Antibody edits against a putative pterin-4-alpha-carbinolamine dehydratase

The target, a putative pterin-4-alpha-carbinolamine dehydratase (residues named without a prefix): MAELLDDDEIESQLPDEWGRDGDEITKTYEFDDYLKGIEFVTKVGEVAEEEFHHPEIIVGYKTVEVRLTSHEEGGITEKDIRLADLFDDER

The starting antibody Fv (heavy chain H: and light chain L:, each numbered sequentially): VH: EVQLVESGGGLVQPGGSLRLSCAASGFTFSDSIMHWVRQAPGKGLEWVAKIFIAIGSTYYADSVKGRFTISADTSKNTAYLQMNSLRAEDTAVYYCSRFVIPSETNLVSYWGQGTLVTVSS VL: DIQMTQSPSSLSASVGDRVTITCRASQDNVYFLAWYQQKPGKAPKLLIYSADTLQSGVPSRFSGSRSGTDFTLTISSLQPEDFATYYCQQGGSSGPHTFGQGTKVEIK

All structures and binding outcomes here are computed predictions, not measurements.

1. If we swap in L:S93L, does the binder hold the target any differently? Prediction: Yes, it holds far less well. L:Ser93 in CDR-L3 only grazes the target's Val47, Glu50, Leu86 and Glu90, and the leucine mutant has no reliable placement. There may be too little room for a larger side chain.

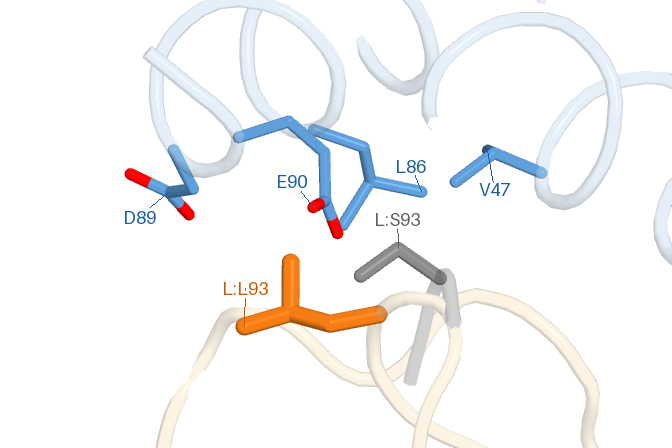
L:S93L with target Val47, Leu86, Asp89 and Glu90, showing the old side chain in gray, the new in orange and target residues in blue. Throughout, dashed lines are the polar contacts of just the one model drawn; the text goes by what most predictions agree on, which may be fewer bonds.

2. Does pairing H:F52R with L:S94Y reduce affinity? Prediction: Yes, sharply. In the current lead, H:Phe52 in CDR-H2 rests against Glu46 and Glu50, while L:Ser94 lies against Glu46 and hydrogen-bonds to Glu90. No convincing complex emerges for the mutant. Losing the ring or enlarging the serine could each be responsible.

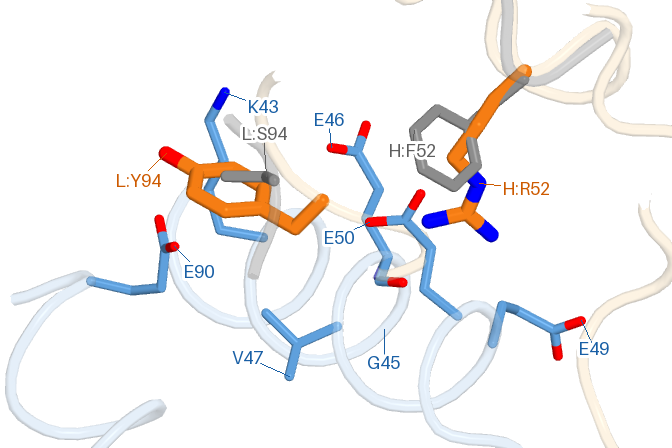
H:F52R and L:S94Y overlaid on the earlier pose, with target residues including Glu46, Glu50 and Glu90.

3. By your best estimate, does H:I33N strengthen, weaken or preserve binding? Prediction: It roughly preserves it, and the edit is not kept. H:Ile33 in CDR-H1 packs against Glu49 and Glu50, whereas asparagine just brushes Glu49. A new backbone hydrogen bond between L:Gly92 and Glu50 may offset the lost packing.

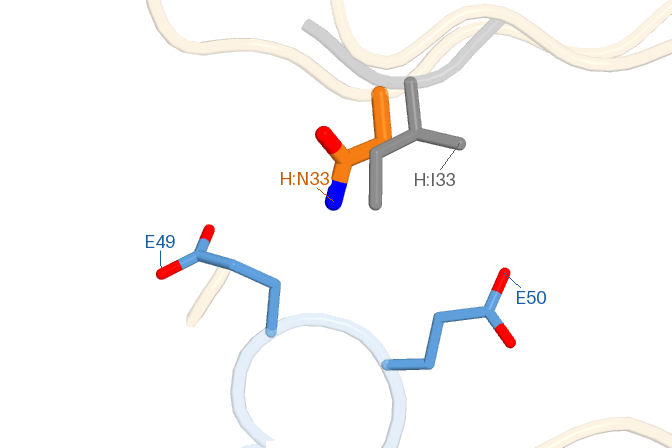
H:I33N with target Glu49 and Glu50.

4. With L:Y31F in place, does the binder's hold change? Prediction: Not really, so tyrosine stays. This CDR-L1 ring trades Arg82 and Leu86 for Lys79 and Arg82, and H:Ile33 loses its packing against Glu49. The hydroxyl seems dispensable in this pose.

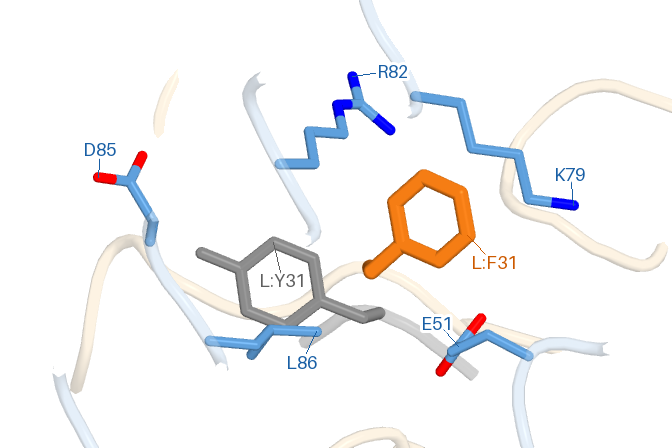
L:Y31F with target residues including Lys79, Arg82 and Leu86.

5. Does H:I55T lower affinity for the target? Prediction: No, it leaves it about as is, and the current lead stands. Threonine keeps this CDR-H2 position against Glu46 and adds a hydrogen bond to it. However, H:Tyr59 stops packing against that glutamate, which may cancel the gain.

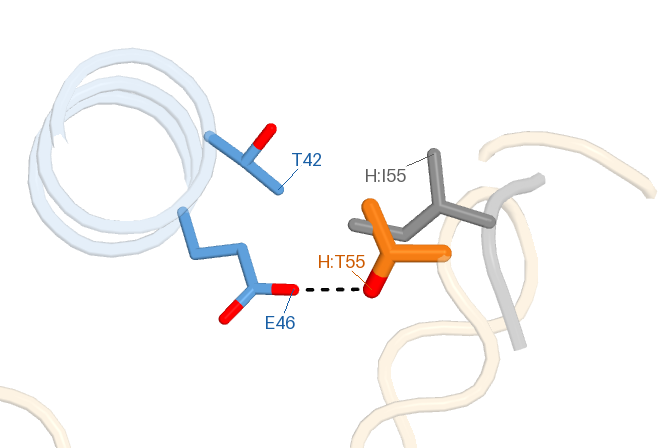
H:I55T with target Thr42 and Glu46.

6. Would you expect H:I33V with L:S93Y to strengthen, weaken or preserve binding? Prediction: The pair weakens it greatly. Valine shortens a side chain lying against Glu49 and Glu50, tyrosine replaces a serine that scarcely meets the target, and the mutant cannot be placed with confidence. Mutant 1 makes bulk at L:93 the likelier cause, though valine is never tested alone.

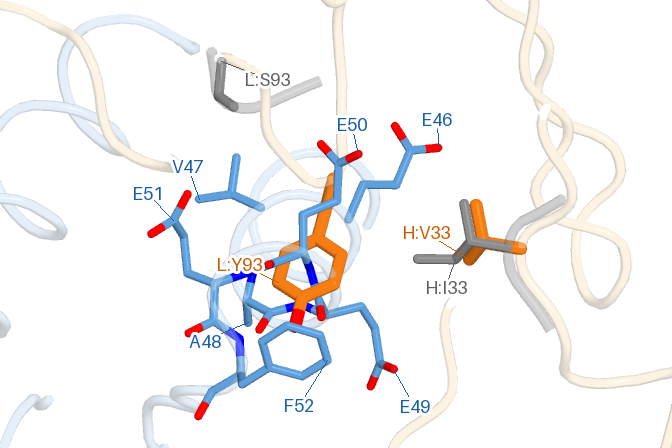
H:I33V and L:S93Y overlaid on the earlier pose, with target residues including Val47, Glu49 and Glu50.

7. If we introduce H:F52P, does the binder grip any differently? Prediction: Yes, it loses much of its grip. No dependable bound arrangement is found. Proline removes the aromatic ring that lies across Glu46 and Glu50, and its constrained backbone may also distort CDR-H2.

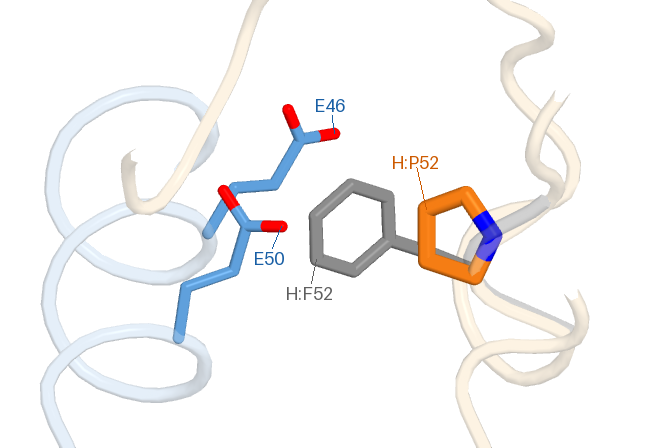
H:F52P overlaid on the earlier pose, with target Glu46 and Glu50.

8. Do H:N106K and L:P96V together reduce affinity? Prediction: No, they raise it, and this mutant becomes the current lead. Neither position, in CDR-H3 and CDR-L3 respectively, touches the target consistently before or after. Elsewhere, L:Tyr31 leaves Arg82 to pack against and hydrogen-bond with Glu50, while L:Ser94 loses its hydrogen bonding to Glu90. The effect is probably indirect, perhaps through loop shape, and cannot be assigned to either edit.

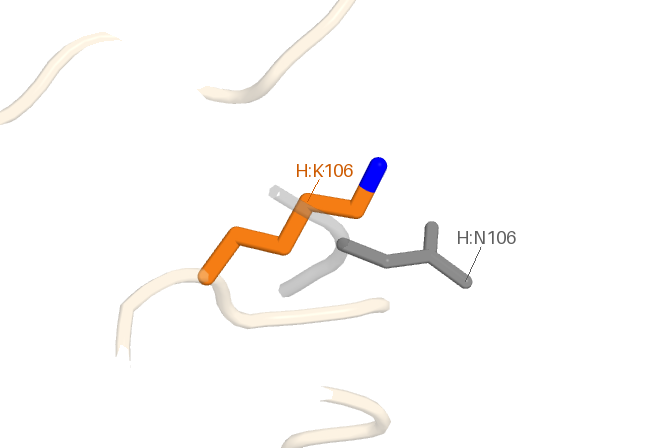
H:N106K, with the old binder overlaid on the new pose and no target residue near enough to draw.

9. What is your estimate for H:I101A: stronger, weaker or unchanged binding? Prediction: Stronger, so the edit joins the current lead. Both isoleucine and alanine at this CDR-H3 position sit against the target's Phe52, and the mutant gains a salt bridge between L:Asp52 and Lys79. The smaller side chain may preserve the nonpolar contact while letting the light chain settle closer.

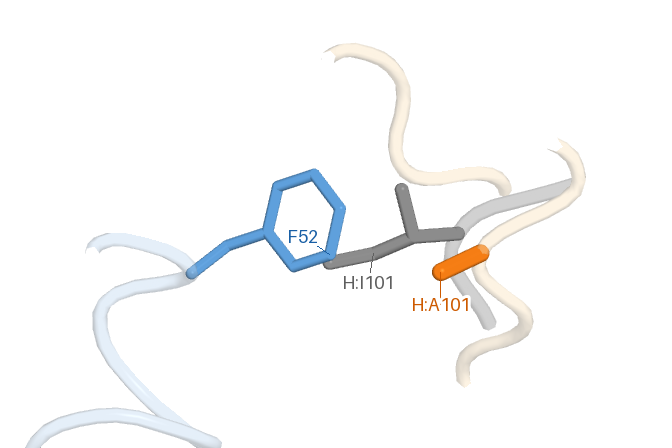
H:I101A with target Phe52.

10. If we swap in H:M34A, does the hold on the target change? Prediction: Yes, the binder holds on better, and the edit is carried forward. Neither methionine nor alanine makes lasting contact from this CDR-H1 position, so the contacts do not explain the gain. This side chain usually points into the antibody domain, where shrinking it might adjust the loops.

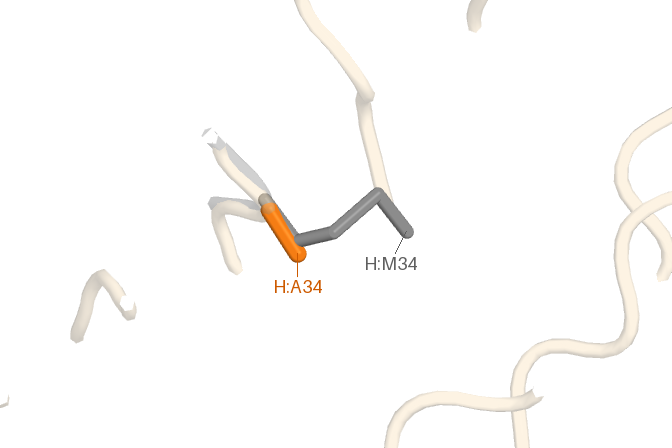
H:M34A, with no target residue near enough to draw.

11. Does restoring the starting residues with H:K106N and L:V96P reduce affinity? Prediction: Yes, by a wide margin, so lysine and valine stay. H:106 skims the target's Phe52 with either side chain, and L:96 still makes no regular contact. Direct contacts offer no explanation, but the result agrees with mutant 8 that at least one of these positions matters.

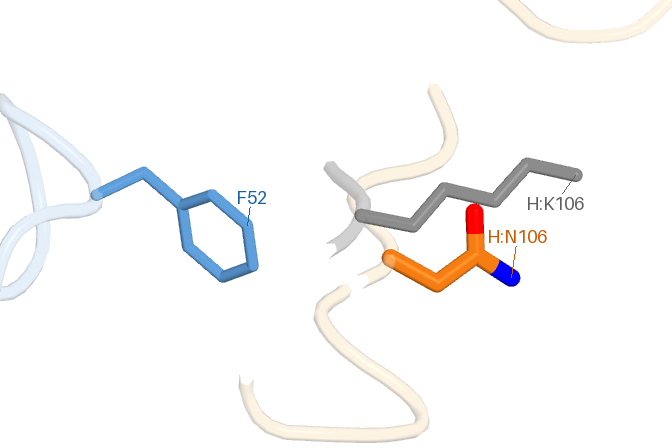
H:K106N with target Phe52.

12. Is L:N29S likely to strengthen, weaken or preserve binding? Prediction: It more or less preserves it, and the current lead keeps asparagine. Both residues lightly touch Leu86 and Asp89 from CDR-L1, suggesting that one small polar side chain can stand in for the other.

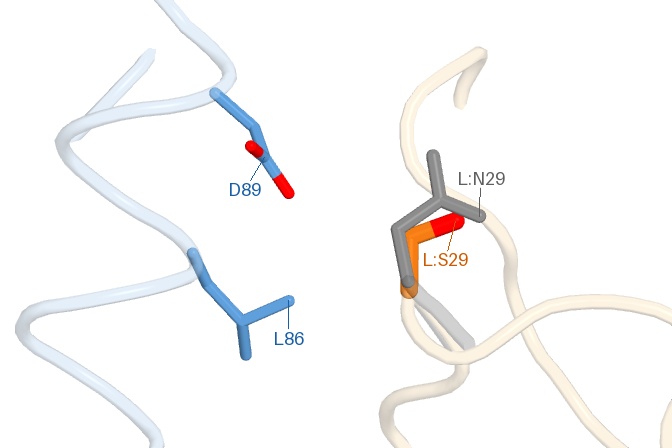
L:N29S with target Leu86 and Asp89.

13. Does the H:F52L mutant hold the target any differently? Prediction: Yes, its hold is far weaker. With the ring against Glu46 and Glu50 gone, the binder's placement becomes uncertain. Leucine is also hydrophobic, so the flat aromatic face of phenylalanine may be what fits along these glutamates.

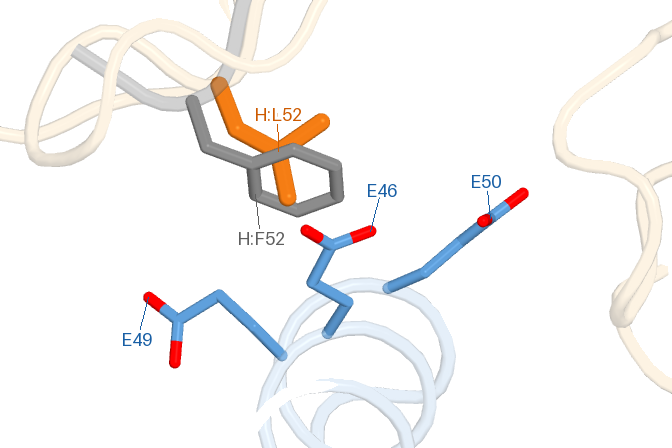
H:F52L with target Glu46, Glu49 and Glu50.

14. Does L:N29G reduce the binder's affinity? Prediction: Yes, it reduces it, and the edit is dropped. Glycine retains a glancing contact with Leu86 but no longer reaches Asp89. Since serine is tolerated, the cost may come from having no side chain at all, or from a more flexible loop.

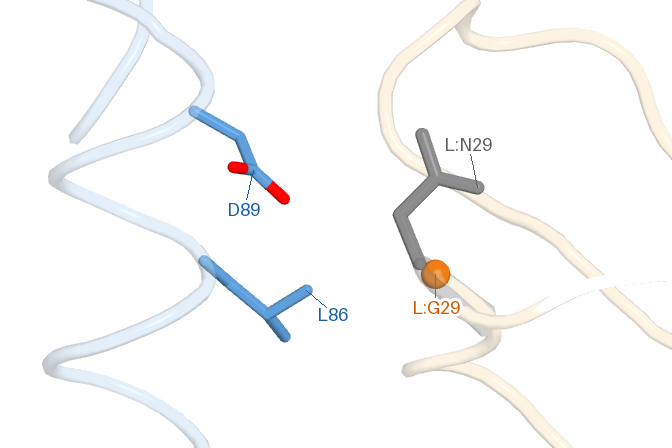
L:N29G with target Leu86 and Asp89.

15. By your best estimate, does L:Y31F with L:F32Y strengthen, weaken or preserve binding? Prediction: It weakens it, and neither edit is kept. L:31 stays against Val47 and Leu86 but exchanges Glu50 for Glu51. Either ring at L:32 lies against Glu50, with a backbone hydrogen bond to Glu51. The shift at L:31 or the added hydroxyl at L:32 could be the cause. Mutant 4 cannot settle this, because L:Tyr31 has different neighbours there.

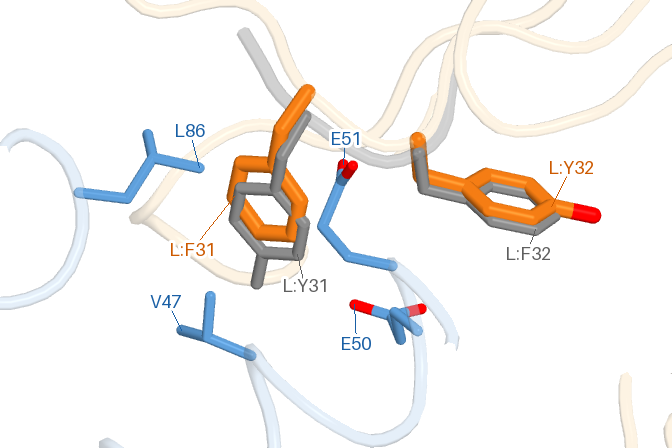
L:Y31F and L:F32Y with target Val47, Glu50, Glu51 and Leu86.

The best design overall is mutant 10, which carries H:M34A, H:I101A, H:N106K and L:P96V. It is predicted to bind far better than the starting antibody, with moderate confidence in the modelled interface.

Its sequence: VH: EVQLVESGGGLVQPGGSLRLSCAASGFTFSDSIAHWVRQAPGKGLEWVAKIFIAIGSTYYADSVKGRFTISADTSKNTAYLQMNSLRAEDTAVYYCSRFVAPSETKLVSYWGQGTLVTVSS VL: DIQMTQSPSSLSASVGDRVTITCRASQDNVYFLAWYQQKPGKAPKLLIYSADTLQSGVPSRFSGSRSGTDFTLTISSLQPEDFATYYCQQGGSSGVHTFGQGTKVEIK

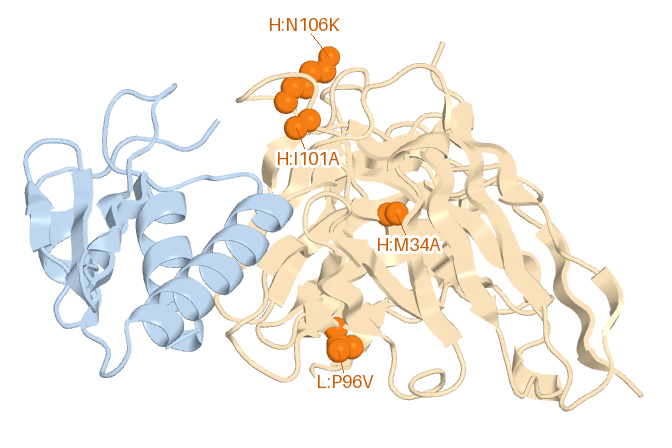
The final complex, with the target in pale blue, the binder in pale orange and side chains that differ from the start as orange spheres.

What does this target want from a binder? The predictions favor aromatic packing and polar partners around the acidic helix bearing Glu46, Glu50 and Glu51. H:Phe52 spans Glu46 and Glu50. H:Ile55 rests against Glu46, while H:Ser57 and H:Tyr59 hydrogen-bond to it, the tyrosine also reaching Lys43. Glu50 takes a salt bridge from H:Lys50, a hydrogen bond from L:His97 and packing from L:Tyr31 and L:Phe32, and Glu51 hydrogen-bonds with L:Ser50.

Nearby, the favored design meets the target's Phe52 with a small H:Ala101 alongside H:Leu107 and L:Tyr49, and offers Lys79 an acid and a hydroxyl through L:Asp52 and L:Thr53. The predictions also favor H:Ala34 and the pairing of H:Lys106 with L:Val96, although these make little or no direct contact. They argue against replacing the ring at H:52, putting a bulky residue at L:93, using glycine at L:29, or exchanging the tyrosine and phenylalanine at L:31 and L:32.